Q: The target is a growth inhibitor from the Bacteroidota/Chlorobiota group, possibly a single domain of it: MTNYKFGDVVLVAFPFTNLTKAKKRPALVLLDSKDDDIITCRITSQICNSKYDITISNWTHCGLLSPSWIRLHKIATIQKNKIDKTLGNLTVTDLIFVKQTINKLIIE

The starting antibody Fv, with each chain numbered sequentially: VH: EVQLQQSGPELVKPGASVKMSCKASGYTSTRYLMHWVKQKPGQGLEWIGYIVPEFGFTKYNEKFKGKATLTSDKSSSTAYMELSSLTSEDSAVYYCARQWDDVYWGQGTLVTVSA VL: DIVMTQSPATLSVTPGDRVSLSCRASQSISNRLHWYRQKSHESPRLLIKYASQSVSGIPSRFSGSGSGSDFTLSINSVEPEDVGVYYCQNEYSYPRTFGSGTKLEIK

Co-folded model of the target and the binder:
């Protein structure tokens, strides 16, 4: 059983309801619950400007192919068997902003 | 281009405090860390801490807790460091360094503690 | 705290030489290592980020390699302007820690 950590960027296989083809999308690991599941939030290459979105400062370092945003409000529990591979990790700078933004959004 | 302008040199007496500034320009976002780094003459680099101007959040090297206090004024894009209870061990050049992805350094502020 | 050990302490070279500077971390830091050069009477300048990523405005003669605990900064043809002290820096965790530096001199 692979263990993940806060800040890992993983590729997750999602089935489409309207199409027969599975699509793989990047996600940020927020928590490994150690029970076959992880808590994630969505990563997208579509420009996002909400107060819940974080620009990834060094997307190449994370193993991403293009400029990308973390959508902190798009949280999902994902089974570990849906994870294709680990792409990389967020920079420490980006992790600080993720932590502070989550704290601000939850408290406020 | 990001530019950091630090306040001028300080000559101070033991036991006093000093507050120095670091003004950022050429960048409009508050999404960055402002680090502070100490360098004694002819010696290496020692990380003091950082402040995140967007949130006011600070993190300190344990060695500098009680010695250094980091603050910022988001509206003026200026970060500050105050050093208290100065001794000769505090004589050094102090750099601010701005990080989002790349790291940009100010020119340094020389602090000389002399009786 | 993660200890960064640099070698050699001083490196004397002739312009045009290929040089390699070593940095070792006291534990694995993945690729989370930055390299800086500090010229006399100047502030440090970022040369290489995340062990091997190029930095805008830095000459291509500078390159970095390594991961885990062993890292190398290479200068494939040293120029007189490269004189200074080179520092590696732990970018893996806090406190941030720097190596003691390698002084690069021209013979």
């Amino acid at each position: 059983m692979t263990n993940y950590k806060f800040g890992d960027v993983v590729l997750v296989a999602f089935p489409f309801t309207n199409l027969t083809k599975a699509k793989k999308r990047p996600a940020l690991v927020l928590l490994d619950s150690k029970d076959d599941d992880i808590i994630t939030c969505r990563i997208t290459s579509q420009i996002c400007n909400s107060k819940y979105d974080i620009t990834i400062s060094n997307w190449t370092h994370c193993g991403l192919l293009s400029p990308s945003w973390i959508r902190l409000h798009k949280i999902a529990t994902i089974q570990k068997n849906k994870i294709d591979k680990t792409l990389g990790n967020l920079t420490v700078t980006d992790l600080i902003f993720v932590k502070q933004t989550i704290n601000k959004l939850i408290i406020e | 281009e990001v530019q950091l302008q630090q306040s001028g040199p300080e000559l101070v007496k033991p036991g006093a405090s000093v507050k120095m500034s670091c003004k950022a320009s050429g960048y409009t976002s508050t999404r960055y860390l402002m680090h502070w780094v100490k360098q004694k003459p002819g010696q290496g680099l020692e990380w003091i801490g950082y402040i995140v101007p967007e949130f006011g959040f600070t993190k300190y090297n344990e060695k500098f807790k009680g010695k250094a206090t980091l603050t910022s004024d988001k509206s003026s894009s200026t970060a500050y460091m105050e050093l208290s209870s100065l001794t000769s061990e505090d004589s050094a050049v102090y750099y601010c360094a701005r990080q989002w992805d790349d790291v940009y350094w100010g020119q340094g502020t020389l602090v000389t503690v002399s009786a | 705290d993660i200890v960064m050990t640099q070698s050699p302490a001083t490196l004397s070279v002739t312009p045009g030489d290929r040089v390699s500077l070593s940095c070792r971390a006291s534990q694995s830091i993945s690729n989370r290592l930055h390299w800086y050069r500090q010229k006399s009477h100047e502030s440090p300048r970022l040369l290489i980020k995340y062990a091997s990523q190029s930095v805008s405005g830095i000459p291509s003669r500078f390159s970095g390699s390594g991961s885990g605990s062993d890292f190398t900064l290479s200068i494939n043809s040293v120029e007189p302007e490269d004189v200074g002290v080179y520092y590696c820096q732990n970018e893996y965790s806090y406190p941030r820690t720097f190596g003691s530096g390698t002084k690069l001199e021209i013979k």

A: All structures here are computed models, and every binding outcome is a prediction drawn from them, not a measurement.

Q: What happens in a mutant combining heavy Leu33Ile, light Tyr50Trp and light Glu91Pro?

A: Predicted affinity decreases, and the starting design remains the running best. Originally, heavy Leu33 rests against the target's Ile96 and Phe97, light Tyr50 lies against its Asn58, His61 and Thr91, and light Glu91 only grazes its Val92 and Thr93. The mutant has no reliable binding pose. Altered branching, a larger ring or proline's rigid backbone could each disturb the fit, but their effects cannot be separated.

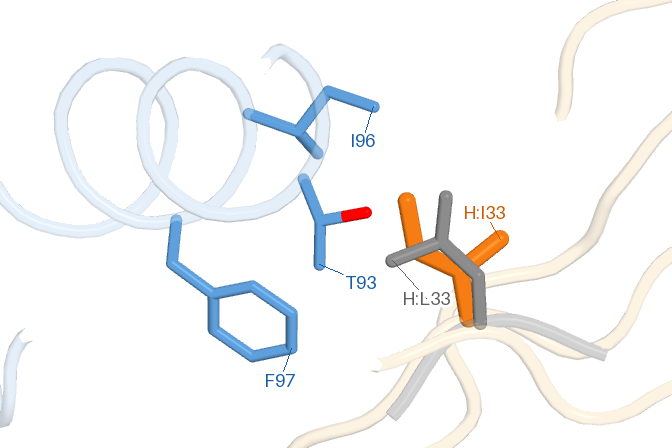
Heavy Leu33Ile is overlaid on the earlier pose near target Thr93, Ile96 and Phe97, with the old side chain gray, the new one orange and target residues blue. Dashes in these pictures mark polar contacts in a single prediction; the text counts only contacts that most of the models share.

Q: What about heavy Phe57Thr, in CDR-H2?

A: It is predicted to strengthen binding and becomes the running best. Phenylalanine simply leans on the target's Gln100, whereas threonine keeps that contact and adds a hydrogen bond. A small hydroxyl-bearing side chain probably suits the glutamine's polar amide better than a nonpolar ring does.

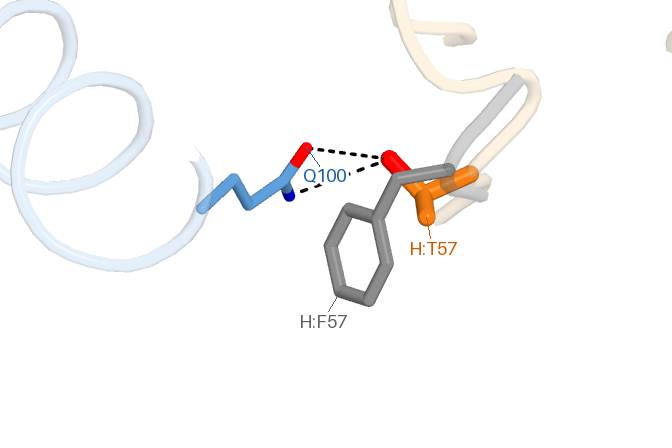
Heavy Phe57Thr is shown beside target Gln100.

Q: How does heavy Asp101Asn fare together with light Tyr50Glu and light Glu91Leu?

A: The combination is predicted to be strongly deleterious and is dropped. In the running best, heavy Asp101 touches the target's Ser57 and Asn58 and hydrogen-bonds to the latter. Light Tyr50 covers target His61 and Thr91, while light Glu91 brushes target Val92. No dependable pose emerges after the replacements. Trading the tyrosine's broad ring for a charged side chain may be costly, though none of the three can be singled out.

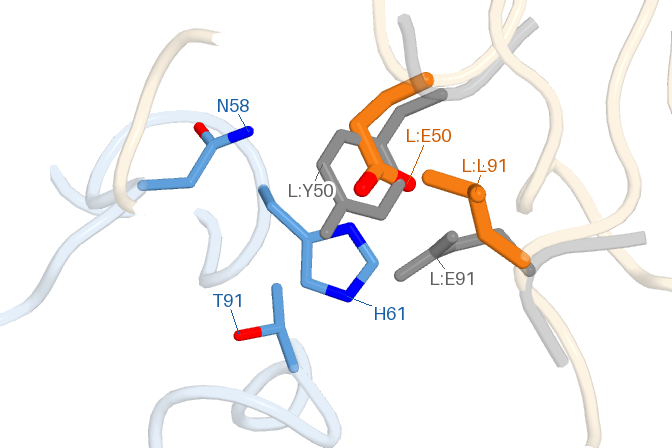
Light Tyr50Glu and Glu91Leu appear with target Asn58, His61 and Thr91.

Q: And heavy Arg31Ser, in CDR-H1?

A: Predicted affinity decreases sharply, so arginine stays. Its long side chain lies against the target's Phe97, and with serine the complex cannot be modelled with confidence. Serine presumably lacks the reach, and perhaps the positive charge, to engage that aromatic ring.

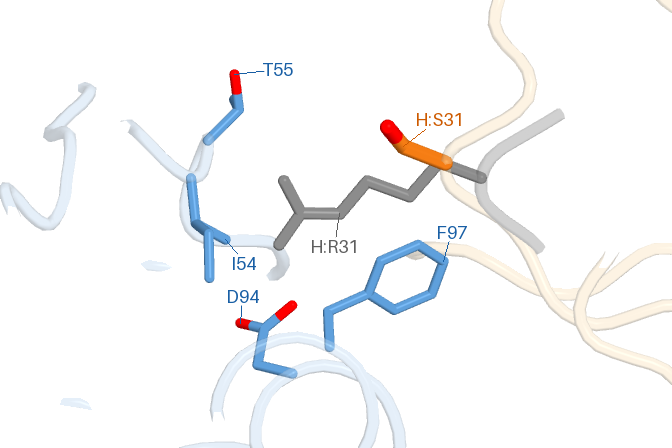
Heavy Arg31Ser is shown near target Ile54, Thr55, Asp94 and Phe97.

Q: What does light Tyr94Phe do in CDR-L3?

A: It is expected to help greatly, and this mutant is the new running best. Tyrosine contacts the target's Val92, while phenylalanine contacts both Val92 and Ile96. Removing the hydroxyl likely lets the ring settle against these hydrophobic helix residues without the cost of burying a polar group.

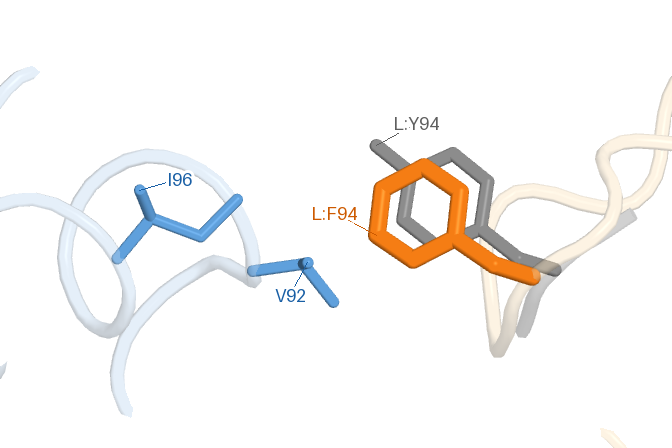
Light Tyr94Phe is drawn with target Val92 and Ile96.

Q: What is the result of heavy Arg31Leu?

A: It is predicted to weaken binding severely and is not kept. In the current running best, the arginine hydrogen-bonds to the backbone of target Asp53 as well as resting on target Phe97. Leucine yields no trustworthy pose. It could offer a greasy surface to the ring, but its side chain cannot donate a hydrogen bond, suggesting that hydrophobicity alone is insufficient here.

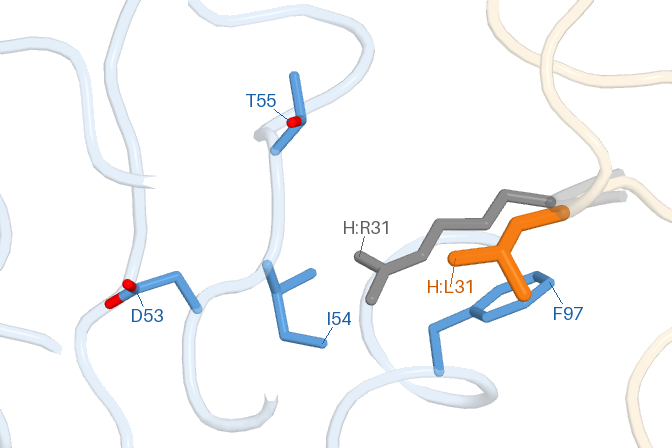
Heavy Arg31Leu is overlaid on the earlier pose near target Asp53, Ile54, Thr55 and Phe97.

Q: What about making Asn31Ser, Arg32Asp and Tyr92Lys together in the light chain?

A: Predicted affinity increases, and all three enter the running best. Light Arg32 lies against the target's His61 and hydrogen-bonds to the backbone of its Leu90; aspartate gives up those contacts for a hydrogen bond to His61 itself. Light Asn31 only skims that histidine, and serine makes no lasting contact. At light position 92, tyrosine and lysine alike just graze target Val92. Elsewhere, heavy Glu54 loses contact with target Phe97. Pairing a carboxylate with histidine is a plausible source of the gain, but the credit belongs to the set.

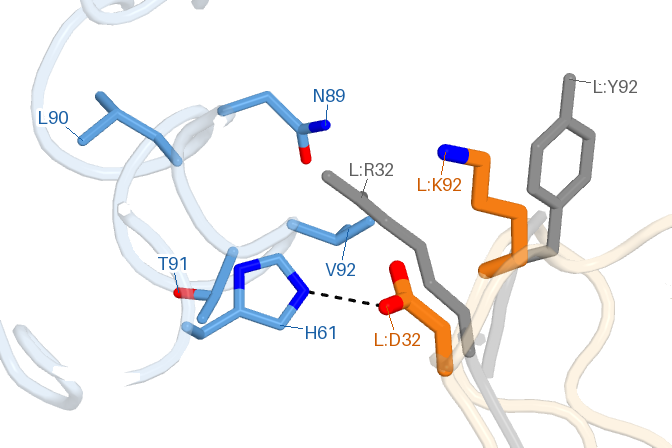
Light Arg32Asp and Tyr92Lys are shown with target His61, Leu90, Thr91 and Val92.

Q: How does heavy Asp101His, in CDR-H3, compare?

A: This replacement is expected to hurt, so aspartate remains. Both residues touch the target's Ser57, but histidine exchanges the hydrogen bond to target Asn58 for one to the Ser57 backbone. Its neighbors shift too: heavy Gln99 gains a hydrogen bond to target Thr93, and heavy Trp100 gains contact with Thr93 while leaving target Thr55. The lost Asn58 bond and the bulkier ring may outweigh those gains.

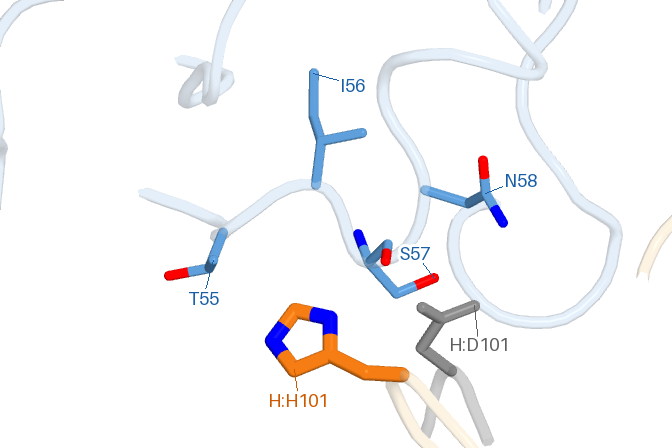
Heavy Asp101His is shown along target Thr55, Ile56, Ser57 and Asn58.

Q: And heavy Trp100Tyr, next door?

A: It is predicted to be neutral, leaving the running best unchanged. Tryptophan rests on the target's Thr55 and Ser57 and hydrogen-bonds to Ser57 through its own backbone. Tyrosine retains only the packing against Ser57, and heavy Phe55 comes away from target Phe97. The contacts do not explain why these losses cost so little, but a smaller aromatic seems acceptable.

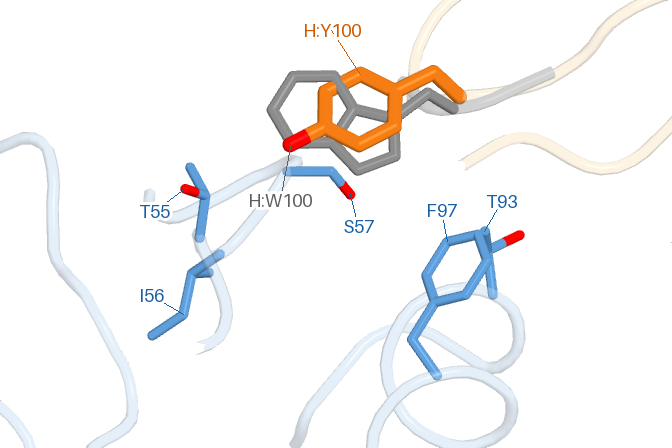
Heavy Trp100Tyr appears with target Thr55, Ser57, Thr93 and Phe97.

Q: What comes of heavy Val52Phe, in CDR-H2?

A: Predicted affinity stays about level, and valine is retained. Valine touches the target's Phe97; the larger ring reaches its Gln100 as well, and heavy Gln99 picks up a hydrogen bond to target Thr93. However, heavy Phe55 loses its contact with Phe97, so the added bulk may merely displace a neighbor.

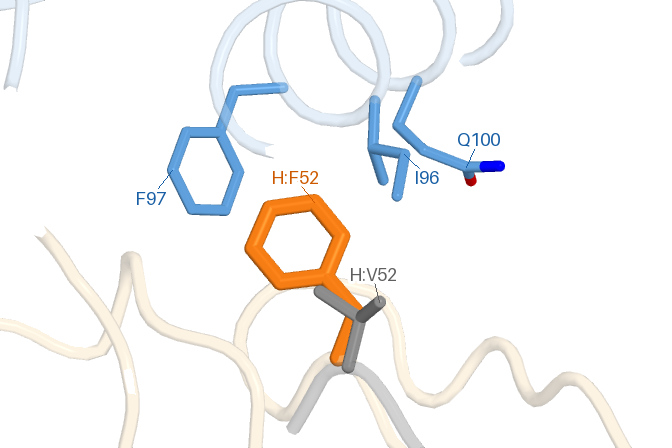
Heavy Val52Phe is drawn near target Ile96, Phe97 and Gln100.

Q: What does heavy Asp101Asn do by itself?

A: It is predicted to make little difference and is not adopted. Asparagine preserves aspartate's contact with target Ser57 and its hydrogen bond to target Asn58, adding one to the Ser57 backbone. Taken with the histidine result, this suggests that compact size and the Asn58 bond matter more than negative charge. It also casts suspicion on the light-chain replacements in the earlier combination containing Asp101Asn, although the background has since changed.

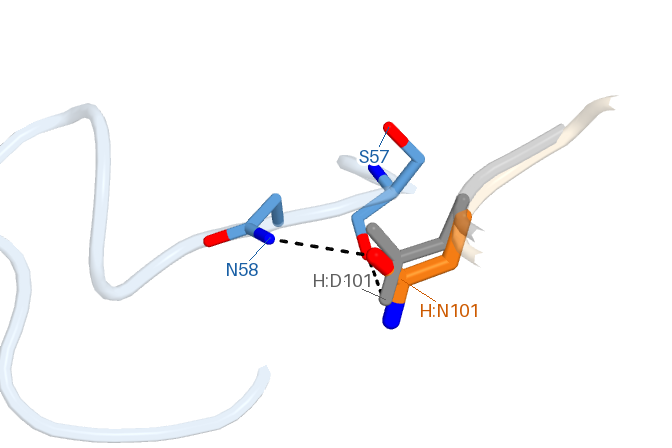
Heavy Asp101Asn is shown beside target Ser57 and Asn58.

Q: What about heavy Arg31Asp?

A: It is expected to hurt badly, and arginine is kept. The hydrogen bond to the target's Asp53 backbone and the contact with its Phe97 give way to a complex with no reliable pose. Charge reversal near Asp53 may contribute, but uncharged serine and leucine also fare poorly. The likelier common cause is losing arginine's combination of length and a positive, hydrogen-donating tip.

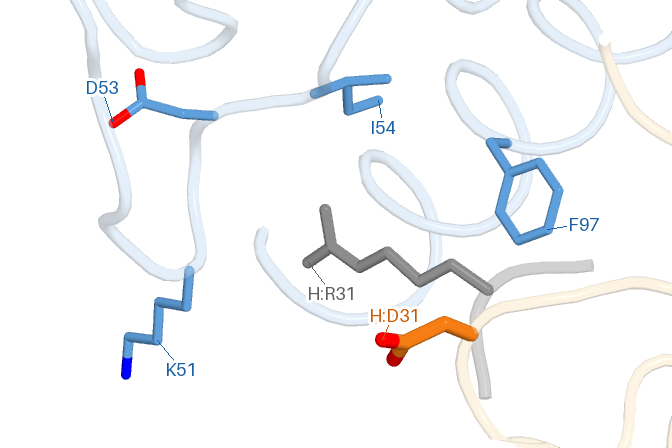
Heavy Arg31Asp is overlaid on the earlier pose near target Lys51, Asp53, Ile54 and Phe97.

Q: How does light Arg96Trp, in CDR-L3, fare?

A: The predicted effect is neutral, so the running best stands. This arginine only brushes the target's Val92, and tryptophan forms no persistent target contact. The position appears to contribute little directly, even with a large ring available.

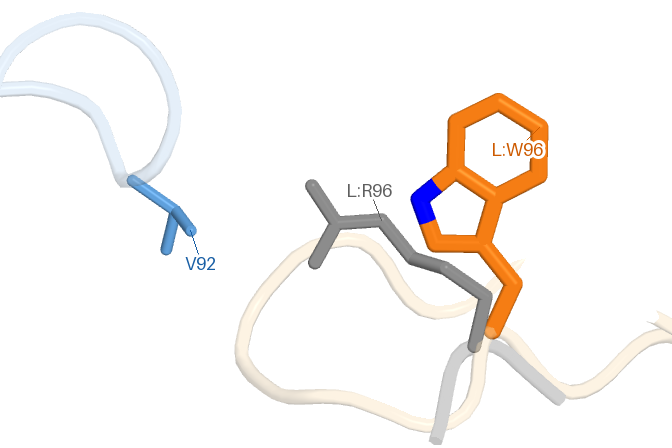
Light Arg96Trp is shown with target Val92.

Q: And heavy Phe55Glu, in CDR-H2?

A: Predicted affinity is essentially unchanged, and phenylalanine stays. The ring lies against the target's Phe97, Gln100 and Lys104. Glutamate keeps the Gln100 contact and forms a salt bridge with Lys104, but leaves Phe97. Heavy Val52 also loses contact with Phe97, heavy Thr57 stops packing against Gln100, and heavy Arg31 ends up near the like-charged Lys104. The salt bridge seems only to offset these costs.

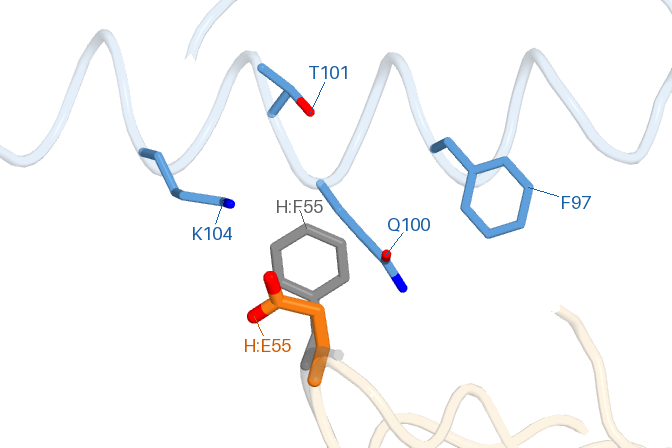
Heavy Phe55Glu is drawn with target Phe97, Gln100, Thr101 and Lys104.

Q: What happens with heavy Leu33Val, in CDR-H1?

A: It is predicted to weaken binding and is set aside. Leucine sits against the target's Thr93 and Ile96, whereas valine only skims those residues and Phe97. Heavy Trp100 gains contact with Thr93, apparently without making up the difference. Valine is probably too short, and branches too near the backbone, to fill the space.

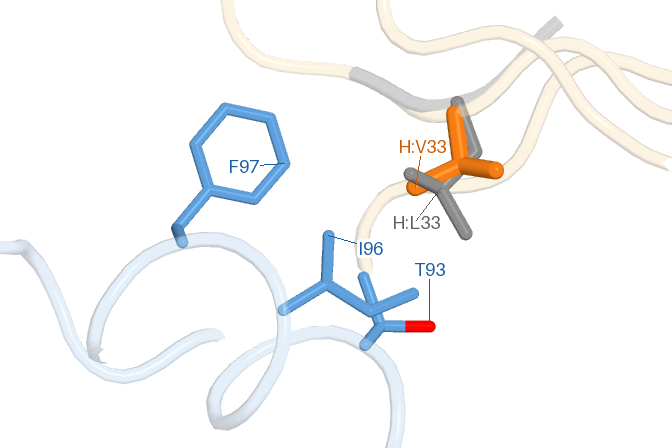
Heavy Leu33Val is shown facing target Thr93, Ile96 and Phe97.

Q: Which design is best overall?

A: The one carrying heavy Phe57Thr and light Asn31Ser, Arg32Asp, Tyr92Lys and Tyr94Phe. Its predicted binding is much stronger than the starting design's, and its interface is modelled with confidence.

Its sequence is: VH: EVQLQQSGPELVKPGASVKMSCKASGYTSTRYLMHWVKQKPGQGLEWIGYIVPEFGTTKYNEKFKGKATLTSDKSSSTAYMELSSLTSEDSAVYYCARQWDDVYWGQGTLVTVSA VL: DIVMTQSPATLSVTPGDRVSLSCRASQSISSDLHWYRQKSHESPRLLIKYASQSVSGIPSRFSGSGSGSDFTLSINSVEPEDVGVYYCQNEKSFPRTFGSGTKLEIK

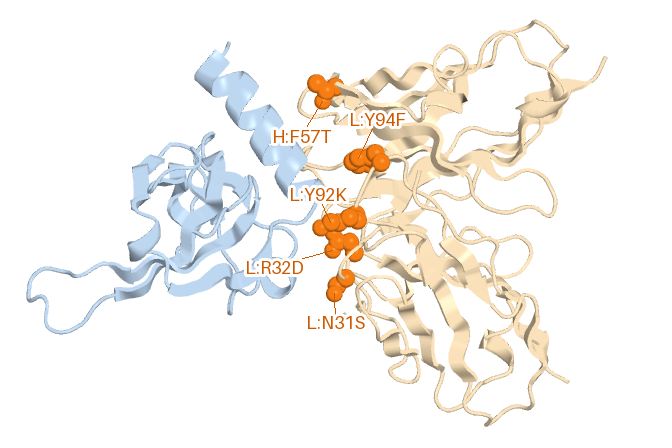
The final complex is shown with the target pale blue, the binder pale orange and the side chains that differ from the start as orange spheres.

Q: What does this target want from a binder?

A: The predictions favor nonpolar cover over the target helix bearing Val92, Ile96 and Phe97, supplied by light Phe94 and heavy Leu33, Tyr50, Val52 and Phe55. They most clearly favor arginine at heavy 31, spanning target Phe97 and the Asp53 backbone.

Around that patch, they favor compact polar partners: heavy Thr57 at target Gln100, and aspartate or asparagine at heavy 101 for target Asn58. Light Asp32 pairs with target His61, though it is supported only as part of a set. Heavy 100 accepts tryptophan or tyrosine against target Ser57. Light Tyr50 and Gln53 also engage the region around target Asn58, but neither is tested alone.

The predictions argue against serine, leucine or aspartate at heavy 31, valine at heavy 33, histidine at heavy 101 and a ring hydroxyl at light 94. Extra bulk at heavy 52 or light 96, or a salt bridge from heavy 55 at the expense of packing, brings no predicted gain.